# Editing a helical minibinder against the bacterial UPF0235 protein GWP04_01255

An arginine on a helix near the C-terminus was the most distinctive residue of this site on the bacterial UPF0235 protein GWP04_01255, offering both a charged tip and a long stem to lean against. Nearby lay exposed leucines and a strand carrying a glutamate.

Target sequence: MPPFRAHPEGTEVTVWVVPGASRTEVAGLHDGALRVRVAAPPEGGKANKAVVRMIAEKTGVRVRLMSGTASRRKRLLIEGLTPREAAKSLLSSAGS

The 64-residue starting binder: SESEEFRRAATELFDALDGSGSAAELRRIFREYSKNAPPEYRELLYLIFWIYMEDLAEEKAKKQ

Predicted starting complex, target first:
């Protein structure tokens, strides 16, 4: 299953969150998910907020957590972008 | 870093595939990259290729 799927409201991305990192960044792929390091502790809401904020900043659109509040594997909705637009925003080094 | 290398590889693939307007050209580019891709980039190749093929199929459906 690819980590980006079309959704009626945009694109759903599946991420694998690695907390406690030195910085927040997209760091590769992990078992059908986008591997994301976050510079937040693993406690519930902090890592979730960090990943949502980072994806919203990189894509320029509203991002919502759809599932996985207490799980490393999370699904997020990236509003209004196609899978290609979302993937280019998150995977590309341009605009870093 | 490995994160920077990952993003650089993805950028290169996007650039190569953005130049194509046909399924045949997308498949040709994918085959060429697949011949020489290190194993750690195989998932990335499939992901980006699949995204472009789906996007092309969507564009063709709108024009019919």
């Amino acid at each position: 299953m690819p980590p980006f799927r079309a959704h009626p409201e945009g694109t759903e991305v599946t991420v694998w969150v690695v907390p406690g990192a030195s910085r927040t960044e997209v760091a590769g792929l992990h078992d059908g998910a986008l591997r994301v390091r976050v510079a937040a502790p693993p406690e519930g809401g902090k890592a979730n907020k960090a990943v949502v904020r980072m994806i919203a900043e990189k894509t320029g659109v509203r991002v919502r957590l759809m599932s996985g509040t207490a799980s490393r594997r999370k699904r997020l909705l990236i509003e209004g972008l196609t899978p290609r637009e979302a993937a280019k925003s998150l995977l590309s080094s341009a605009g870093s | 870093s490995e994160s920077e290398e990952f993003r650089r590889a993805a950028t290169e693939l996007f650039d190569a595939l953005d130049g194509s307007g046909s399924a045949a050209e997308l498949r040709r580019i994918f085959r060429e990259y697949s011949k020489n891709a290190p194993p750690e980039y195989r998932e990335l190749l499939y992901l980006i290729f699949w995204i472009y093929m789906e996007d092309l199929a969507e564009e063709k459906a709108k024009k019919q």

All structures and outcomes here were computed with a structural model, so they are plausible predictions that no measurement has verified.

## Trial 1: Glu4Leu + Arg7Gln + Phe14Arg + Asp55Arg

Binder Glu4 grazed target Arg23, while Arg7 paired with target Glu25 and hydrogen-bonded to the Val26 backbone. Phe14 covered target Ala87, Lys88 and Leu91, and Asp55 paired with target Arg84. The edits were predicted to be severely damaging, and no reliable pose emerged. Removing salt bridges while aiming arginines at a basic helix was a likely cause.

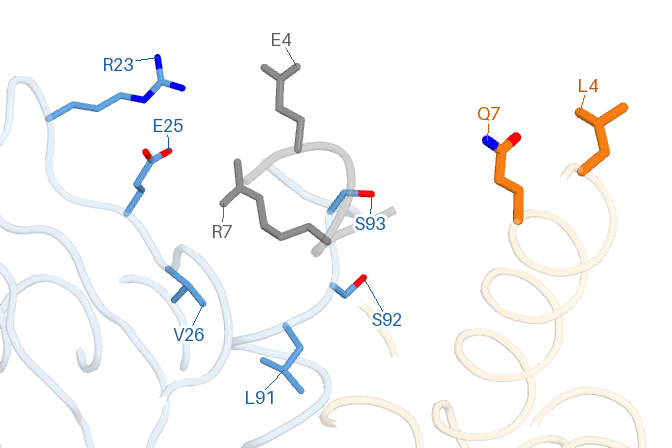
Arg7Gln + Glu4Leu overlaid on the earlier pose, with old side chains gray, new ones orange and target residues, including Arg23, Glu25 and Val26, blue. In every panel, a dashed line is a polar contact in that particular model; some don't hold up in repeat predictions, and the text doesn't count them.

## Trial 2: Ala10Ser + Leu44Val + Asp55Gln + Glu59Lys

Binder Ala10 rested on target Leu91, Leu44 brushed target Leu29 and Leu91, Asp55 paired with target Arg84, and Glu59 had no regular partner. This set was predicted to impair binding greatly. The binder could not be placed reliably, perhaps because a hydroxyl now faced a leucine and Arg84 had lost its countercharge.

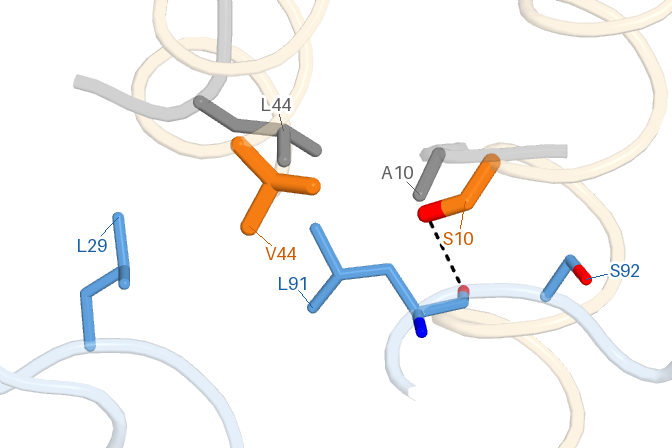
Ala10Ser + Leu44Val near target Leu29, Leu91 and Ser92.

## Trial 3: Glu4Arg + Arg7Lys + Phe14Tyr + Asp18Gln

Along the binder's first helix, Glu4 lay by target Arg23, Arg7 held target Glu25, Phe14 covered the target helix, and Asp18 paired with target Lys88. The result was computed to be highly unfavorable, with no dependable pose. Losing acids beside basic target residues may have hurt, and lysine cannot reproduce arginine's spread of hydrogen bonds.

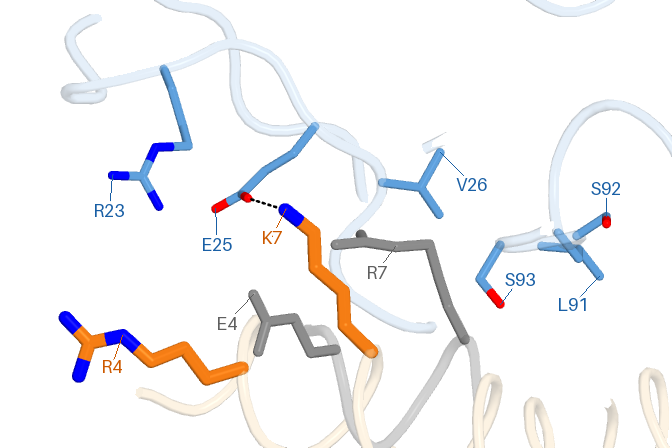
Arg7Lys + Glu4Arg near target Arg23, Glu25 and Val26.

## Trial 4: Ser3Ala + Asp15Asn + Glu59Arg

Binder Ser3 hydrogen-bonded to target Glu25 and Arg37, whereas Asp15 and Glu59 made no lasting contact. The trio was predicted to improve binding greatly and became the parent sequence.

Ala3 sat against target Glu25 and Ala27, while Asn15 and Arg59 remained unengaged. Binder Arg7 now leaned on target Leu91 instead of Ser93, and Asp55 settled against target Arg84. A small, helix-favoring alanine may have seated the first helix better, although the accompanying charge changes could also have contributed.

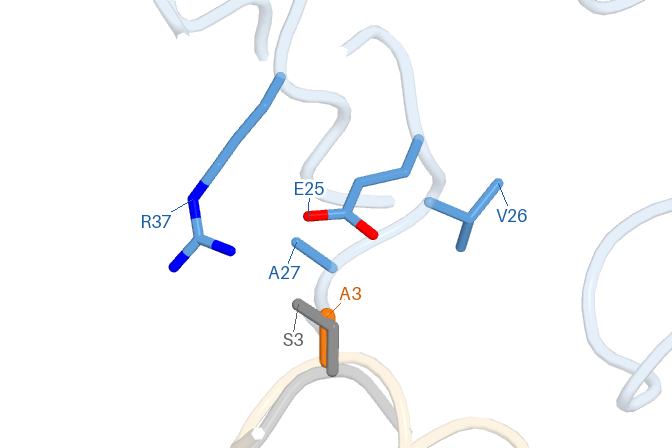
Ser3Ala near target Glu25, Ala27 and Arg37.

## Trial 5: Thr11Ile + Phe14Gln + Glu43Trp + Leu47Phe

Binder Thr11 hydrogen-bonded to the backbone of target Ser93, and Phe14 covered the target helix. Glu43 and Leu47 met target Leu29, with Leu47 also reaching target Pro2 and Pro3. The combination was predicted to be very damaging and gave no trustworthy pose. Isoleucine lacks threonine's hydroxyl, and the added rings may have crowded Leu29.

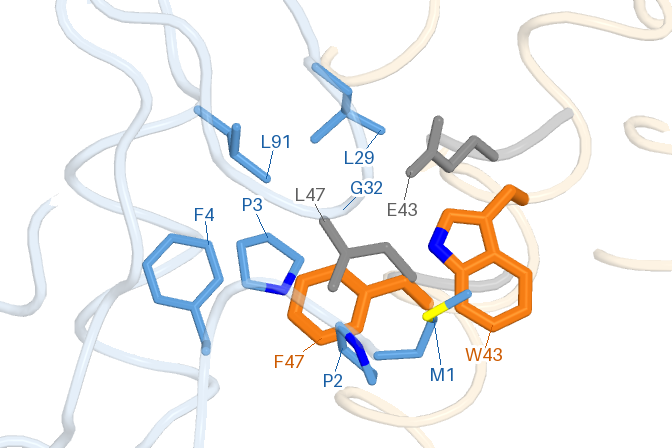
Leu47Phe + Glu43Trp near target Pro2, Pro3 and Leu29.

## Trial 6: Glu2Gln + Ala3Leu + Phe6Tyr + Ile51Met

Binder Glu2 grazed target Arg37, and Ala3 met target Glu25 and Ala27. Phe6 lay along target Val26 through Leu29 and against Leu91, while Ile51 touched target Phe4 and Arg84. Together the edits were computed to be strongly unfavorable.

Met51 additionally reached target Pro83 and Ala87, but Leu3 lost target Ala27, and Tyr6 left the strand and only skimmed Leu91. Binder Leu47 also lost target Leu29. Extra bulk plausibly lifted the first helix off the strand.

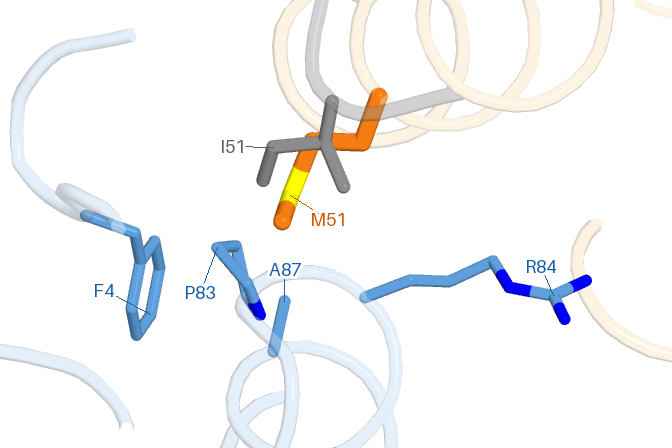
Ile51Met near target Phe4, Pro83, Arg84 and Ala87.

## Trial 7: Phe14Ile + Lys35Ala + Leu47Ile + Tyr52Trp

Binder Phe14 covered target Ala87, Lys88 and Leu91, and Leu47 met target Pro2, Pro3 and Leu29. Tyr52 leaned on target Arg84, while Lys35 had no steady partner. The edits were predicted to be advantageous, and all entered the parent sequence.

Ile14 kept only Lys88, Ile47 kept Pro3 and Leu29, and Trp52 stayed on Arg84. Elsewhere, binder Phe6 reached target Leu34, Ile48 reached target Leu91, and Asp18 gained a salt bridge to target Arg84. A smaller residue at 14 may have let its neighbors approach, and tryptophan offers arginine a broad aromatic face, but no edit was tested alone.

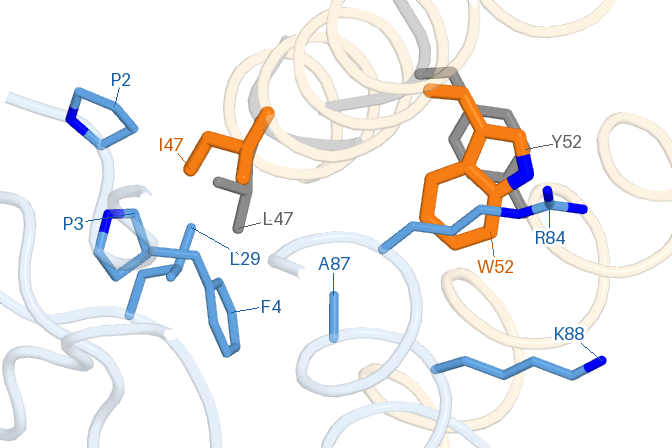
Leu47Ile + Tyr52Trp near target Pro3, Leu29 and Arg84.

## Trial 8: Arg8Gln + Leu26Met + Trp50Pro + Trp52Gln

Of these binder residues, only Trp52 consistently touched the target, at Arg84. The set was predicted to impair binding severely. Gln52 still lay against Arg84 and added a hydrogen bond, while Gln8 grazed target Ser93. That bond may have been poor compensation for the ring, and a mid-helix proline probably strained the third helix.

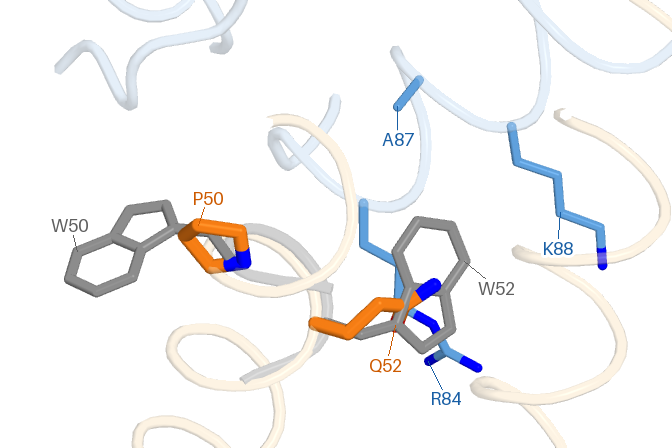
Trp52Gln + Trp50Pro with target Arg84, Ala87 and Lys88.

## Trial 9: Glu2Ala + Asp18Glu + Glu43Arg

Binder Glu2 was unengaged, Asp18 bridged target Arg84 and Lys88, and Glu43 rested on target Leu29. These edits were predicted to be tolerated without real gain, so the parent sequence stayed. Glu18 kept the salt bridges and also lay along Lys88. Arg43 still met Leu29, suggesting that the side chain's stem mattered more there than its charge.

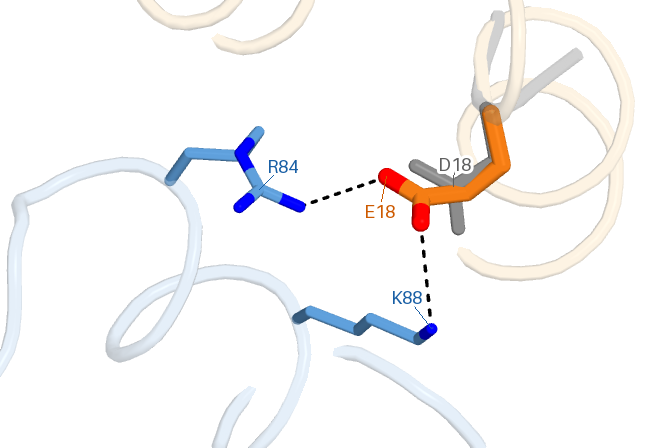
Asp18Glu near target Arg84 and Lys88.

## Trial 10: Glu2Pro + Gly19Ala + Ser20Ala + Trp52Gln

Binder Trp52 leaned on target Arg84, and the other residues had no lasting contacts. The variant was computed to be much less favorable than the parent sequence.

Gln52 again hydrogen-bonded to Arg84. Binder Tyr46 and Trp50 picked up target Met1, but Ile48 lost target Leu91. A second setback with glutamine pointed to a preference for a ring at 52, though both trials also introduced a proline.

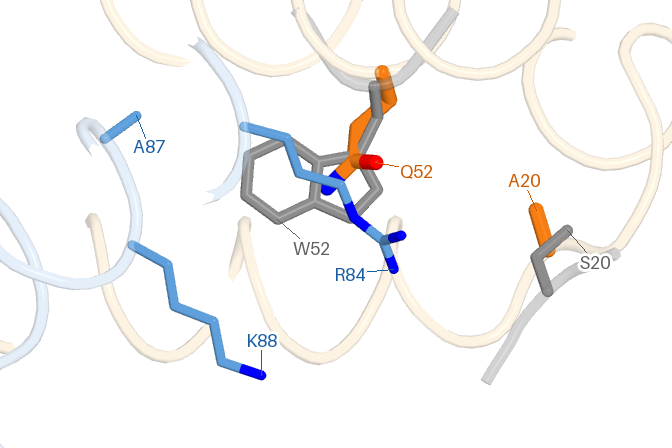
Trp52Gln + Ser20Ala with target Arg84, Ala87 and Lys88.

## Trial 11: Phe6Arg + Ile14Val + Asp18Phe + Ile48Phe

Binder Phe6 nestled among the target strand, Leu34 and Leu91. Ile14 touched target Lys88, Asp18 bridged target Arg84 and Lys88, and Ile48 met target Leu91. The edits were predicted to be heavily damaging, leaving no credible pose. A charge in a nonpolar hollow and a ring replacing the bridging acid were both likely mismatches.

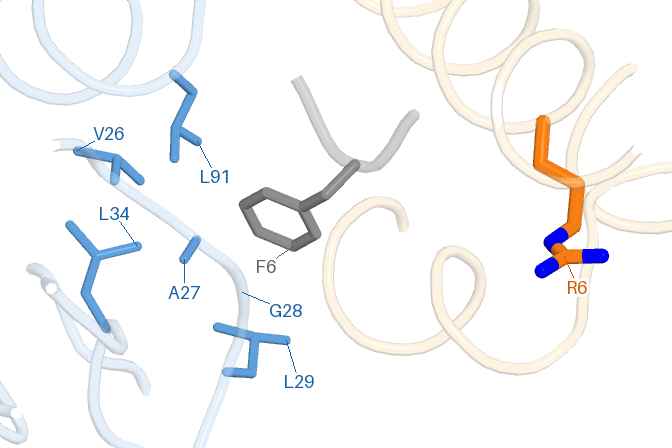
Phe6Arg overlaid on the earlier pose, near target Val26 through Leu29, Leu34 and Leu91.

## Trial 12: Asp18Glu + Gly19Ala + Ala24Asp + Tyr41His

Binder Asp18 paired with target Arg84 and Lys88, while the others had no regular partners. This combination was predicted to improve binding and became the parent sequence.

Glu18 retained the salt bridges and laid its longer stem against Lys88, and the rest stayed off the target. The same glutamate had come without net gain in trial 9, so contacts alone did not explain the result. Replacing glycine with alanine may have steadied the first helix.

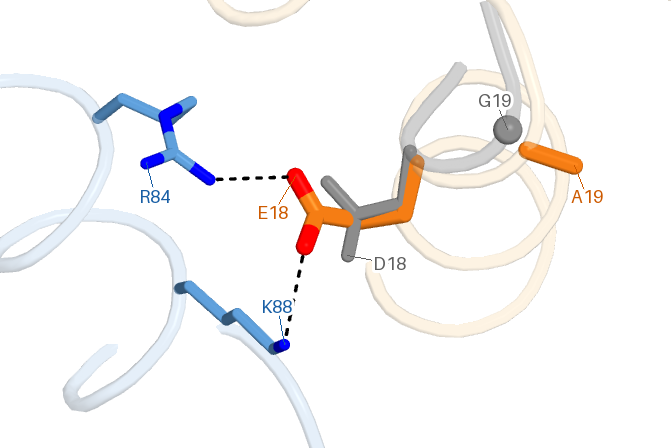
Asp18Glu + Gly19Ala with target Arg84 and Lys88.

## Trial 13: Glu4Asp + Phe6Tyr + Glu43Pro + Ile51Val

Binder Glu4 grazed target Arg23, Phe6 filled its hollow, Glu43 met target Leu29, and Ile51 touched target Phe4, Pro83 and Arg84. The outcome was computed to be roughly neutral, and the edits were not kept.

Tyr6 held only target Ala27 and Gly28, Pro43 skimmed Leu29, and Val51 kept the same partners. Binder Arg7 traded target Glu25 and Val26 for a hydrogen bond to Ser93. A new salt bridge from Asp4 to target Arg23 may have offset the losses.

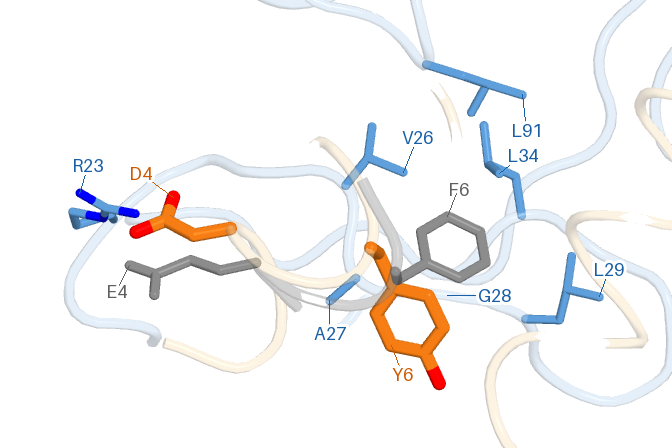
Phe6Tyr + Glu4Asp near target Arg23, Ala27 and Gly28.

## Trial 14: Glu2Ile + Phe6Tyr + Asp55Asn + Arg59His

Binder Glu2 was unengaged and Phe6 occupied the hollow. Asp55 paired with target Arg84, whose positive charge lay close to that of binder Arg59. The edits were predicted to impair binding.

Tyr6 touched only target Gly28, and binder Arg7 again released target Glu25 and Val26. Asn55 met Arg84 without a salt bridge, and His59 had no steady partner. This time, apparently, too little compensated for the looser grip on the strand.

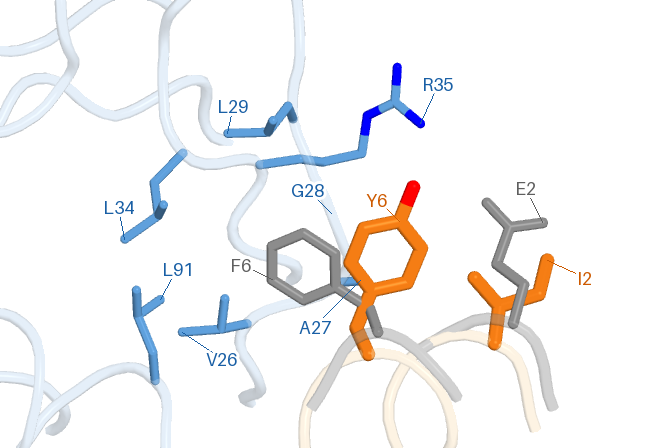
Phe6Tyr + Glu2Ile with target Gly28, Leu29, Leu34 and Leu91.

## Trial 15: Arg8Gln + Ser20Ala + Glu32Asp

None of these binder residues touched the target consistently. Their replacement was predicted to be tolerated, with about the same standing as the parent sequence, which was retained. The new side chains also stayed clear, probably explaining the indifference.

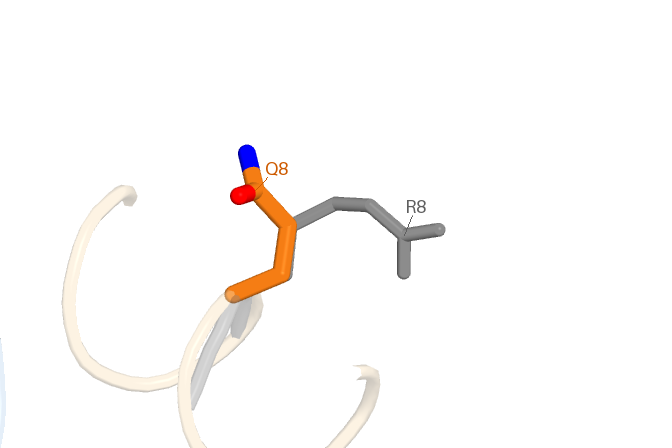
Arg8Gln, with no target residue near enough to draw.

## Trial 16: Glu2Asp + Arg7Glu + Ile14Glu + Glu43Lys

Binder Glu2 had no partner, Arg7 held target Glu25 and Val26, Ile14 touched target Lys88, and Glu43 met target Leu29. This set was computed to be very unfavorable, and its placement was uncertain. Glu7 would probably repel Glu25, while Glu14 put a charge where nonpolar side chains had served.

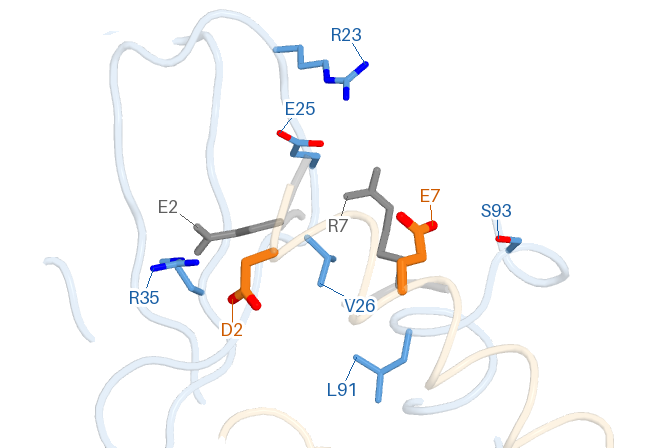
Arg7Glu + Glu2Asp overlaid on the earlier pose, with target Arg23, Glu25 and Val26.

## Trial 17: Phe6Leu + Glu43Ser + Leu44Ala + Asp55Glu

Binder Phe6 filled the hollow, Glu43 rested on target Leu29, Leu44 brushed target Leu29 and Leu91, and Asp55 paired with target Arg84. The edits were predicted to be highly damaging.

Leu6 merely skimmed target Gly28, Ser43 and Ala44 hardly reached Leu29, and binder Arg7 shifted from target Glu25 and Val26 to Ser92 and Ser93. Glu55 preserved the salt bridge, so lost packing around the strand was the likelier cause.

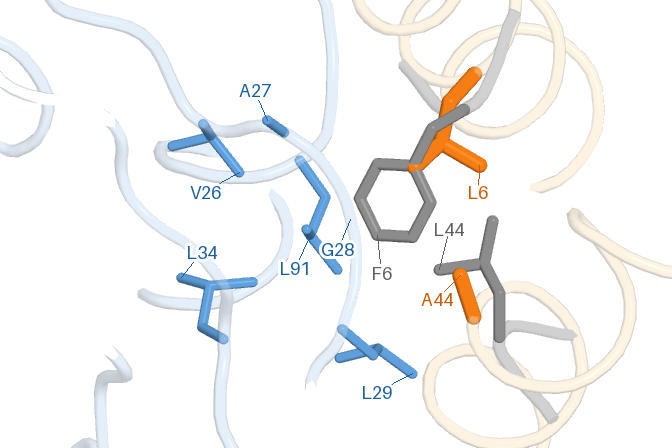
Phe6Leu + Leu44Ala near target Gly28, Leu29 and Leu91.

## The resulting design and the target's preferences

The best design came from trial 12 and also carried the edits of trials 4 and 7. It was predicted to improve binding greatly over the start.

Final sequence: SEAEEFRRAATELINALEASGSADELRRIFREYSANAPPEHRELLYIIFWIWMEDLAERKAKKQ

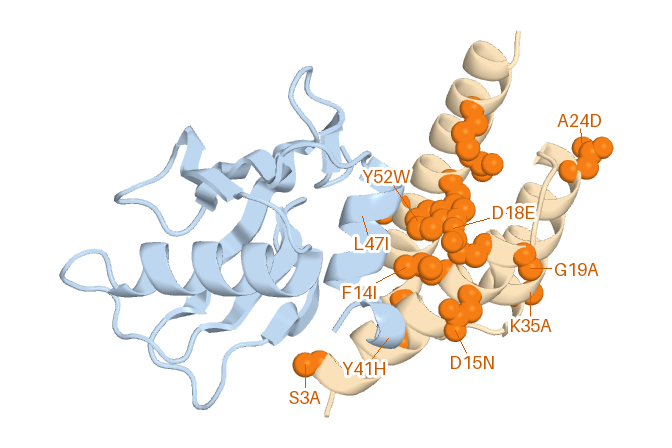
The final complex, with the target pale blue, the binder pale orange and side chains that differ from the start as orange spheres.

Along the target strand, the predictions favored a small binder residue at 3, phenylalanine at 6 to fill the hollow by target Leu34 and Leu91, and arginine at 7 to hold target Glu25 and the Val26 backbone. Binder Ala10 and Ile48 covered target Leu91, Ile47 met target Pro3 and Leu29, and Thr11 hydrogen-bonded to target Ser93.

Around target Arg84 and Lys88, they favored acids at binder positions 18 and 55, nonpolar side chains at 14 and 51, and an aromatic ring at 52. Because edits always came in groups, these preferences remained inferences. The predictions argued against removing those acids, putting polar residues at 14 or glutamine at 52, replacing Arg7, and shrinking or charging position 6, where even tyrosine was tolerated in only one combination.